# Designing a minibinder for a TPR repeat-containing protein

The binder covers a mostly helical surface on a TPR repeat-containing protein from Nostocales. Hydrophobic side chains lie among polar and charged ones along a target helix, and a neighbouring loop adds a phenylalanine, a tryptophan and a glycine. The binder, 92 residues long, meets this surface with its second and third helices.

Target sequence: MSDYNQAVAIDVNNLAAINNIGFIKYEQGDKETAIQQWQQAIKINNKSAEATLALAVALYGKGEQQQAYKLAETALKLDRKFADFHWMKKHFWGQSMITDAQKFLSTPQMKNLLSQLR

Starting binder: SSFKSIKKLFKRAADGYRKQTLGVEEITKLLLQVYKLIKAKGDPNDPLVKEALDLIDKLAEGVVKGNGKASPEDEAIMKRIDEILDRLAAND

Modelled complex:
Amino acid sequence: MSDYNQAVAIDVNNLAAINNIGFIKYEQGDKETAIQQWQQAIKINNKSAEATLALAVALYGKGEQQQAYKLAETALKLDRKFADFHWMKKHFWGQSMITDAQKFLSTPQMKNLLSQLR
Amino acid sequence: SSFKSIKKLFKRAADGYRKQTLGVEEITKLLLQVYKLIKAKGDPNDPLVKEALDLIDKLAEGVVKGNGKASPEDEAIMKRIDEILDRLAAND
Repeated sequence: MSDYNQAVAIDVNNLAAINNIGFIKYEQGDKETAIQQWQQAIKINNKSAEATLALAVALYGKGEQQQAYKLAETALKLDRKFADFHWMKKHFWGQSMITDAQKFLSTPQMKNLLSQLR
Repeated sequence: SSFKSIKKLFKRAADGYRKQTLGVEEITKLLLQVYKLIKAKGDPNDPLVKEALDLIDKLAEGVVKGNGKASPEDEAIMKRIDEILDRLAAND
């Protein structure tokens, strides 16, 4: 078995943990570190809808609105369950993240995007 | 949630980490849940609450850094978190 296959397996296991650390950092108020964690998770696997949407929410709150809408579109195309805000609460998102996600998803641009993706 | 129930949840994460019976994903997921519960229940001005939250953050980083294998530093952190949760539960 090649080192490449072992490295990919380690990266996939680390992806979920890196994502979870991002949520801890966000609840701690260290949003910059949270962003870095989710950017790393997406770099490892760009098909993580959860990490991509979490990054979108964080970037929106930082003022990077155009990038946030683009990332949100990518995330929702990957997994449409994230179009259901109440479903997102099942993923153990902390209160700071949930509050900021509510603000982001309630914007006219996100409401329009969500209506298009149904 | 009481601090006694939060301690039980933390013990699941810590025991799984020490004994390597839980993977990195499950350990960090449990630590996130413990973090959320302490933050929701604890007094934000209580130095013990602040310390516990900081230590859980450090432990989660250590879990990933060590790929699920506990270091001596992680063990010290887990012991201190356990002590803090005992003290918080006593005042519960």

All structures and binding outcomes here are computational estimates, and none has been measured. Each step edits the incumbent, meaning the best design so far, and is judged against it.

## Step 1: Leu32Phe and Gln33Tyr

What happens when Leu32Phe and Gln33Tyr put adjacent aromatic rings on binder helix 2?

Result: The pair is predicted to be deleterious, and the incumbent stays. Binder Leu32 rests against target Phe23 and Ile24, while binder Gln33 only grazes target Phe92. The variant cannot be placed reliably on the target, so its contacts are unknown, and neither edit can be blamed alone.

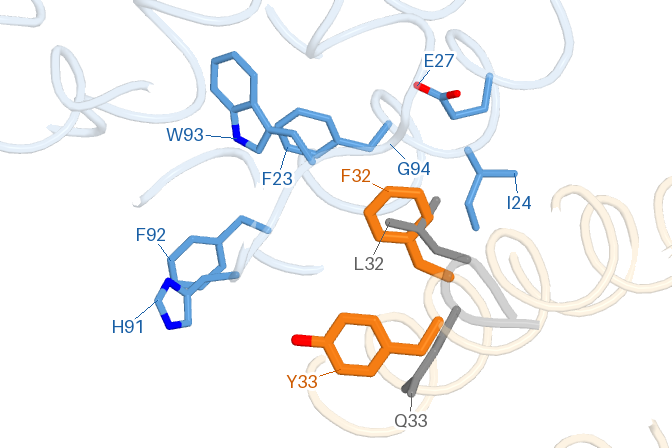
Leu32Phe and Gln33Tyr near target Phe23, Ile24 and Phe92, with old side chains gray, new ones orange and target residues blue. In every panel, a dashed line is a polar contact in that particular model; the discussion ignores those that don't recur across predictions.

## Step 2: Glu25Ile and Val64Ile

How does the binder fare with Glu25Ile on helix 2 and Val64Ile on helix 3?

Result: These edits are predicted to be strongly deleterious and are dropped. In the incumbent, Glu25 lies against target Ala16, and Val64 against target Ala17 and Ile21. No dependable arrangement emerges for the variant. Either isoleucine may fit poorly beside the target helix, but their effects cannot be separated.

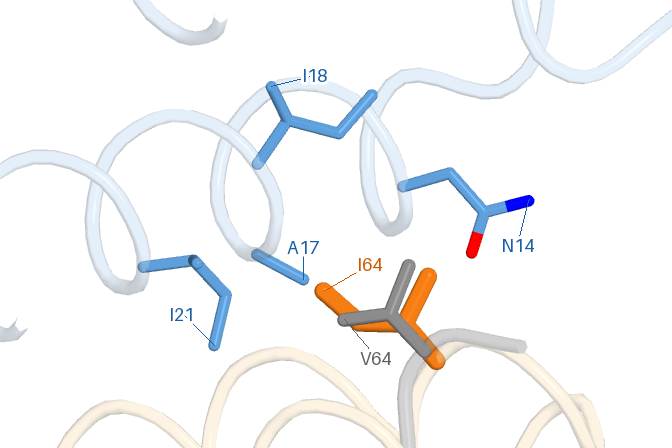
Val64Ile beside target Asn14, Ala17, Ile18 and Ile21.

## Step 3: Asp57Gln

What does Asp57Gln, a longer and uncharged side chain on helix 3, do?

Result: It is predicted to be deleterious, so aspartate remains. Binder Asp57 touches target Ile24, forms a salt bridge with target Lys25 and hydrogen-bonds to target Gln28. With glutamine, the binder's placement becomes uncertain. This step alone cannot distinguish lost charge from added length.

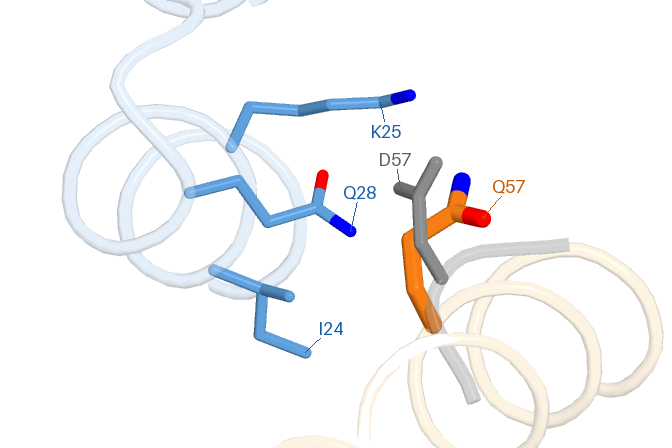
Asp57Gln with target Ile24, Lys25 and Gln28.

## Step 4: Asp57Glu

And Asp57Glu, which lengthens the side chain while keeping its charge?

Result: This too is predicted to be deleterious and is set aside. Glutamate could in principle pair with target Lys25 as aspartate does, yet no trustworthy complex is obtained. Since both longer residues lose, length looks like the more probable problem.

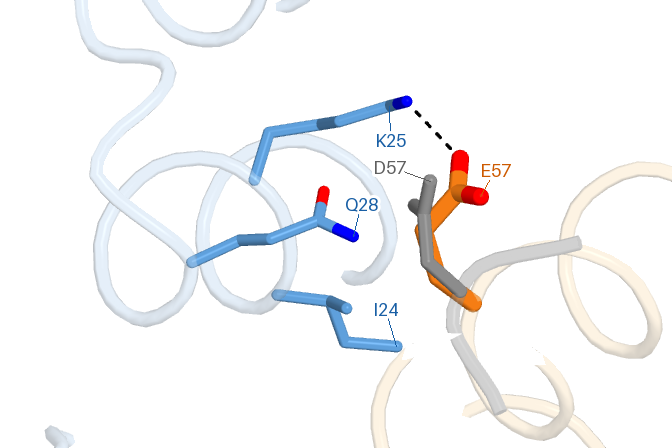
Asp57Glu facing target Ile24, Lys25 and Gln28.

## Step 5: Leu31Met

What follows from Leu31Met, which trades a branched side chain on helix 2 for a more flexible one?

Result: The edit is predicted to be deleterious, leaving the starting design in place. Both residues merely brush target Ile24. Further along, binder Val24 loses contact with target Ala17, which may reflect a small shift of the helix, but the contacts offer no clear explanation.

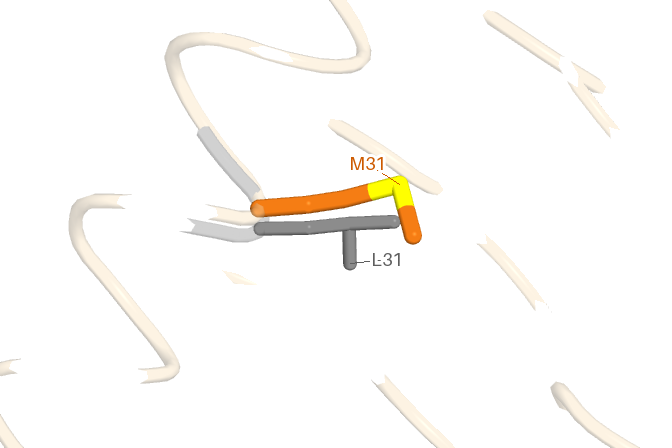
Leu31Met, with no target residue near enough to be drawn.

## Step 6: Tyr35Phe

What is the effect of Tyr35Phe, which removes a hydroxyl from helix 2?

Result: It is predicted to be strongly beneficial and gives a new incumbent. Either ring sits against target Ile24, Glu27 and Gln28. Elsewhere, binder Leu32 gains contact with target Asn20, while some interactions lapse, including the hydrogen bond from binder Asp57 to target Gln28.

These shifts do not readily explain so large a gain. Perhaps the hydroxyl is shielded from water without finding a partner, a cost that phenylalanine avoids.

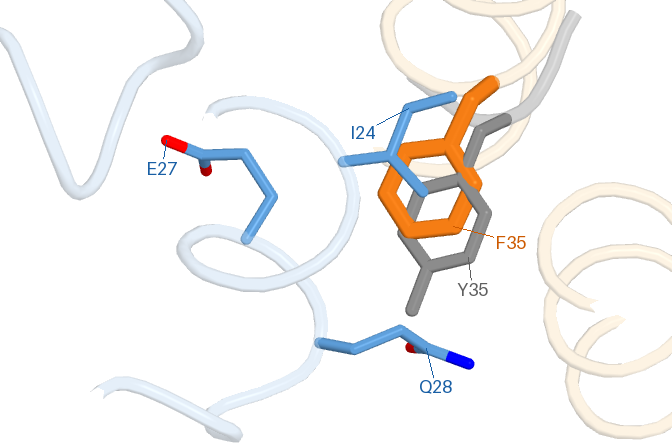
Tyr35Phe among target Ile24, Glu27 and Gln28.

## Step 7: Asp54Phe

How does helix 3 take Asp54Phe, an aromatic ring in place of an acid?

Result: The exchange is predicted to be deleterious and is not kept. Binder Asp54 hydrogen-bonds to target Gln28, whereas phenylalanine hardly reaches it. Binder Lys36 picks up contact with target Trp93, but this apparently does not make up for removing a polar partner from the target's amide.

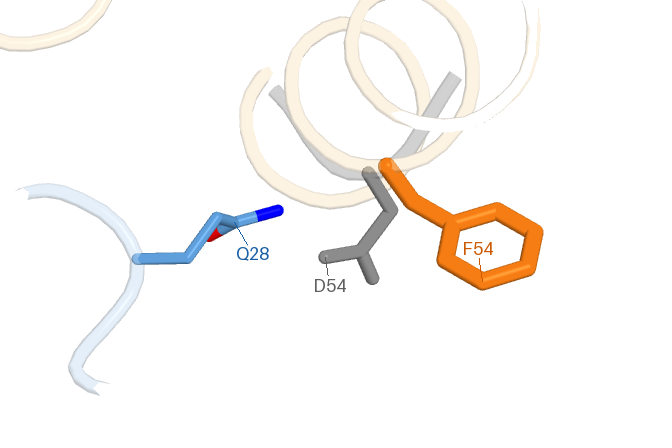
Asp54Phe near target Gln28.

## Step 8: Lys29Glu

What does reversing a charge on helix 2 with Lys29Glu bring?

Result: The reversal is predicted to be neutral, and the incumbent keeps lysine. Both side chains lean on target Phe92, which binder Leu32 also reaches in the variant. The contact probably relies on the carbon stretch that lysine and glutamate share more than on their charged tips.

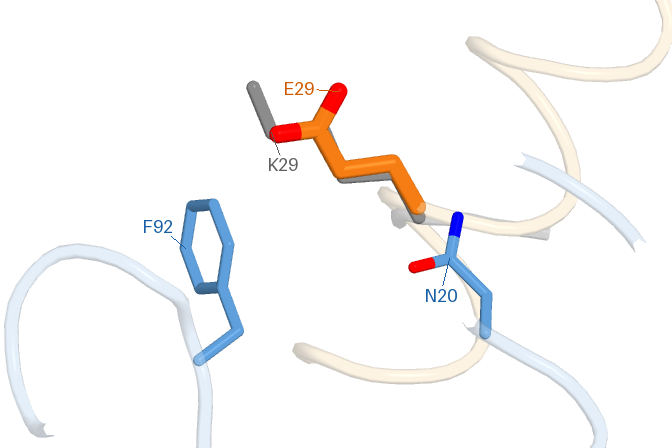
Lys29Glu with target Asn20 and Phe92.

## Step 9: Asp57Ser

Where does Asp57Ser, a shorter and uncharged side chain on helix 3, lead?

Result: Serine is predicted to be beneficial and joins Phe35 in the incumbent. It gives up aspartate's packing and salt bridge for hydrogen bonds to target Lys25 and Gln28. Binder Lys39 gains packing with target Glu27 and a hydrogen bond to target Ser96, and binder Val64 gains contact with target Ala17, although binder Leu32 leaves target Asn20.

Taken with the glutamine and glutamate results, this suggests that being small and polar matters more here than being charged.

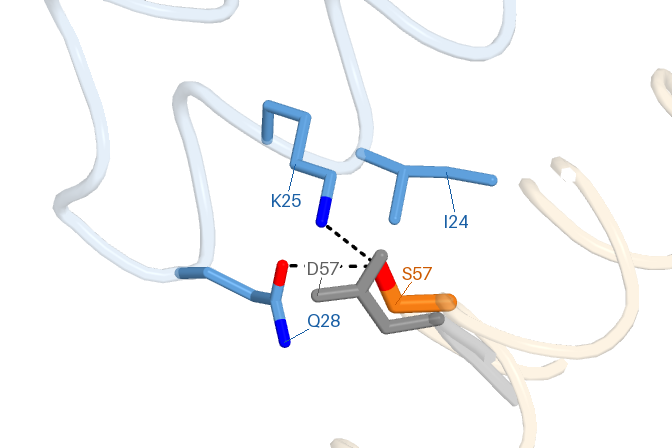
Asp57Ser beside target Ile24, Lys25 and Gln28.

## Step 10: Lys36Tyr and Ala60Tyr

What if Lys36Tyr and Ala60Tyr add a tyrosine to each interface helix?

Result: Together they are predicted to be strongly deleterious, and both are discarded. Binder Tyr36 keeps lysine's hydrogen bond to the backbone of target Phe92 but loses target Trp93. Binder Ala60 scarcely meets target Ile21 and Ile24, whereas Tyr60 presses on target Ala17, Asn20 and Ile21 and hydrogen-bonds to that asparagine.

Meanwhile, binder Thr28 loses its hydrogen bond to target Asn20 and its contact with Ala17, and binder Glu25 parts from target Ala16. Tyr60 may be displacing better partners, though neither edit is tested alone.

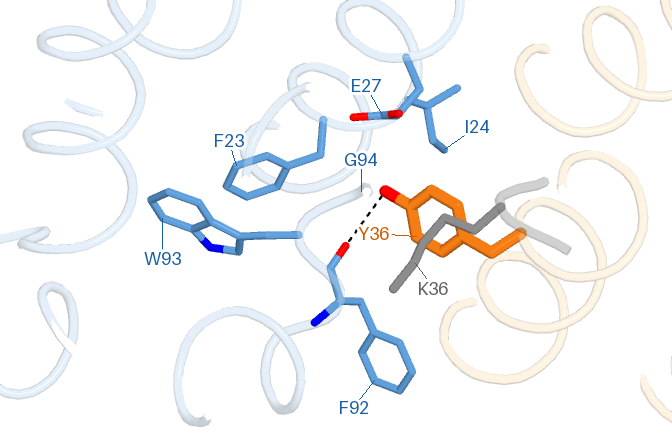
Lys36Tyr near target Glu27, Phe92, Trp93 and Gly94.

## Step 11: Thr28Lys

What comes of Thr28Lys, a long, charged side chain on helix 2?

Result: Lysine is predicted to be strongly deleterious, so threonine stays. Binder Thr28 nestles against target Ala17 and Asn20 and hydrogen-bonds to the latter. The variant has no reliable bound position, plausibly because this close approach leaves little room for lysine.

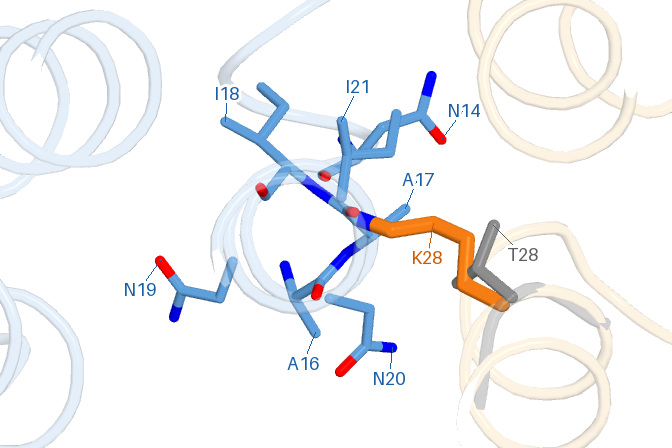
Thr28Lys, laid onto the incumbent's pose, near target Ala17, Asn20 and Ile21.

## Step 12: Lys29Leu and Gln33Trp

How do Lys29Leu and Gln33Trp, which make helix 2 more hydrophobic, perform?

Result: The combination is predicted to be strongly deleterious, and the incumbent stands. Binder Leu29 retains lysine's contact with target Phe92, and binder Trp33 settles against that ring, which glutamine only skims. The contacts do not explain the loss, but added hydrophobic contact is evidently no guarantee of improvement.

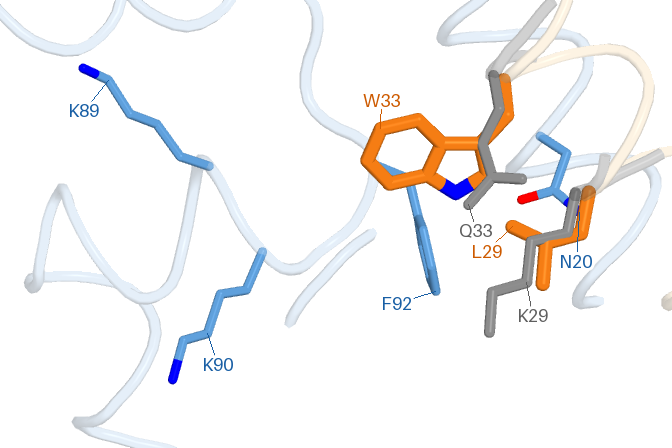
Lys29Leu and Gln33Trp with target Asn20, Lys89, Lys90 and Phe92.

## Step 13: Glu61Arg

What does reversing a charge on helix 3 with Glu61Arg bring?

Result: This reversal is predicted to be strongly deleterious and is rejected. Binder Glu61 lies against target Ile21 and Lys25 and forms a salt bridge with the lysine. Arginine still touches Ile21 but brings a positive charge close to Lys25, so attraction probably turns into repulsion.

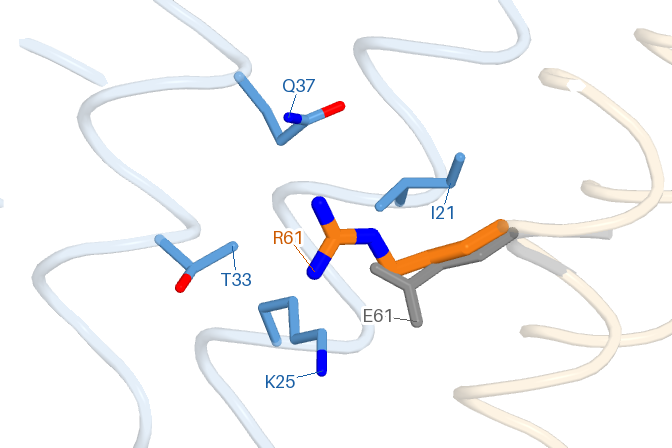
Glu61Arg near target Ile21, Lys25, Thr33 and Gln37.

## Step 14: Glu25Leu and Ala60Pro

What happens with Glu25Leu on helix 2 and Ala60Pro on helix 3?

Result: The pair is predicted to be strongly deleterious and goes no further. In the incumbent, Glu25 contacts target Ala16, and Ala60 lightly brushes target Ile21 and Ile24. The variant's placement is too uncertain to assign contacts. Proline lacks the backbone NH that a helix uses and may distort helix 3, but leucine could also contribute.

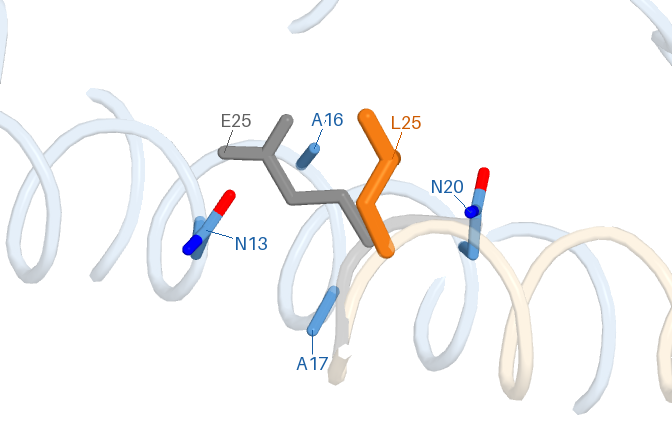
Glu25Leu beside target Asn13, Ala16, Ala17 and Asn20.

## Step 15: Leu32Tyr

How does Leu32Tyr, a ring with a hydroxyl on helix 2, compare?

Result: It is predicted to be neutral, and leucine is retained. Both residues contact target Phe23, Ile24 and Phe92. Tyrosine adds hydrogen bonds to the backbone of target Phe92 and Gly94, while binder Lys39 loses its packing against target Glu27. The new bonds may simply repay the cost of burying a hydroxyl. A ring can evidently fit here, which cautions against blaming Phe32 alone in step 1.

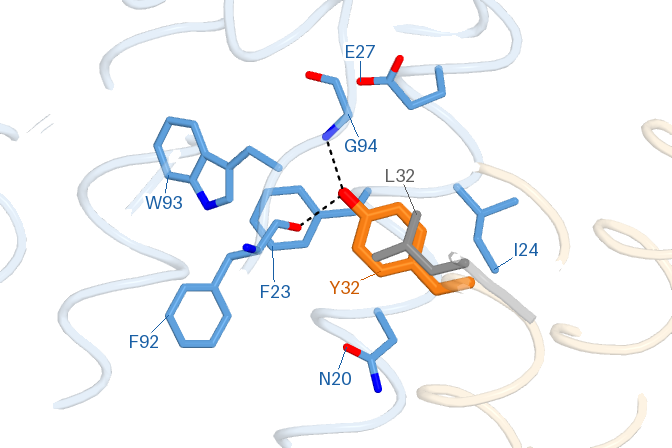
Leu32Tyr among target Phe23, Ile24, Phe92 and Gly94.

## Step 16: Asp54Asn

What about Asp54Asn, which removes a charge from helix 3 but preserves the shape?

Result: The incumbent is unchanged, as the edit is predicted to be neutral. Asparagine hydrogen-bonds to target Gln28 just as aspartate does. Set beside the loss with phenylalanine, this suggests that the bond matters and the charge is dispensable.

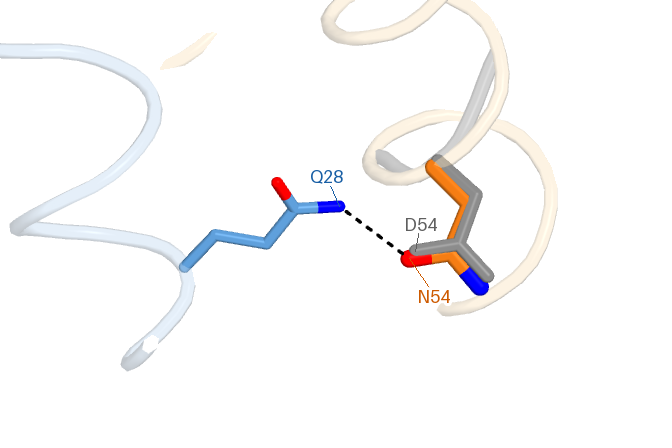
Asp54Asn next to target Gln28.

## Step 17: Glu25Ser and Lys36Leu

What follows when Glu25Ser and Lys36Leu replace two charged residues on helix 2?

Result: The pair is predicted to be strongly beneficial, and both edits enter the incumbent. Binder Ser25 gives up glutamate's contact with target Ala16, and its backbone hydrogen-bonds to target Asn20. Binder Leu36 stays against target Phe92 and Gly94, without lysine's contact with Trp93 or its bond to the Phe92 backbone. Binder Lys29 now touches and hydrogen-bonds to target Asn20, while binder Lys39 loses its hydrogen bonds to target Ser96 and the Glu27 backbone.

Serine may let the helix settle around target Asn20, and leucine may suit the aromatic loop, but the credit belongs to the pair.

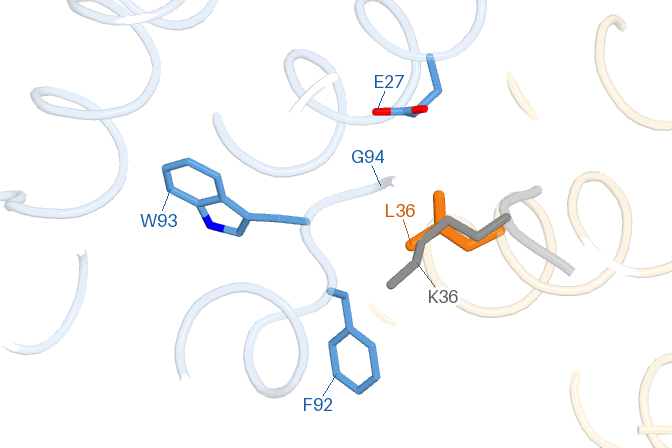
Lys36Leu with target Glu27, Phe92, Trp93 and Gly94.

## Step 18: Thr28Phe

What does Thr28Phe, a large nonpolar ring on helix 2, do?

Result: It is predicted to be strongly deleterious and is not adopted. Phenylalanine keeps contact with target Ala17 and Asn20 and reaches Ile21, but cannot make threonine's hydrogen bond. Binder Ser25 and Lys29 also lose their bonds to target Asn20. As with lysine, a bulky residue seems ill suited to this close polar site.

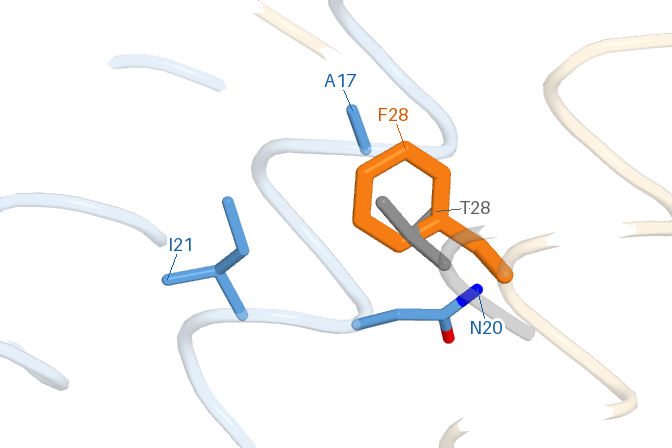
Thr28Phe against target Ala17, Asn20 and Ile21.

## The final design

The best design is the incumbent from step 17, carrying Glu25Ser, Tyr35Phe, Lys36Leu and Asp57Ser. Relative to the start, these edits together are predicted to be strongly beneficial, and the interface is modelled with confidence.

Final binder: SSFKSIKKLFKRAADGYRKQTLGVSEITKLLLQVFLLIKAKGDPNDPLVKEALDLISKLAEGVVKGNGKASPEDEAIMKRIDEILDRLAAND

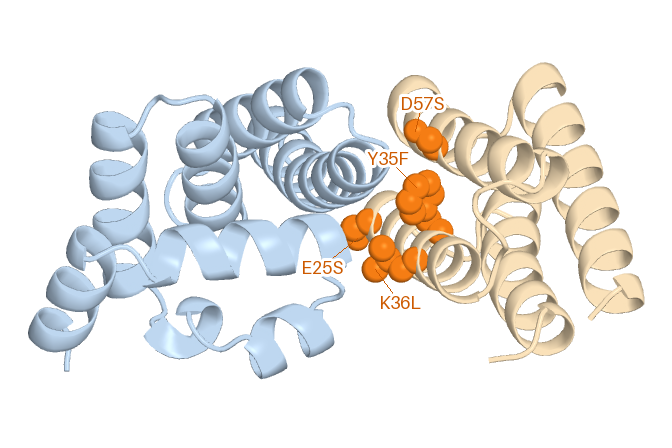
The whole final complex, with the target pale blue, the binder pale orange and side chains that differ from the start as orange spheres.

## What this target wants from a binder

The predictions favor a hydrophobic centre on binder helix 2. Leu32 covers target Phe23, Ile24 and Phe92, with tyrosine doing about as well. Binder position 35 prefers phenylalanine to tyrosine against target Ile24, Glu27 and Gln28. Binder Leu36 meets the target loop, though its benefit is seen only together with Ser25. On helix 3, Val64 covers target Ala17 and Ile21.

Around this centre, the predictions favor well-matched polar partners. Target Asn20 is held by binder Thr28, Lys29 and the backbone of Ser25. Target Lys25 and Gln28 are best served by a small serine at binder position 57, a negative glutamate at 61, and a hydrogen-bonding aspartate or asparagine at 54.

In the binder, the predictions argue against bulk at position 28, longer side chains at 57, a positive charge at 61, phenylalanine at 54 and methionine at 31. Aromatics at 33, isoleucine or leucine at 25, and tyrosine or proline at 60 appear only in losing pairs, so they are suspect without being individually shown to do harm.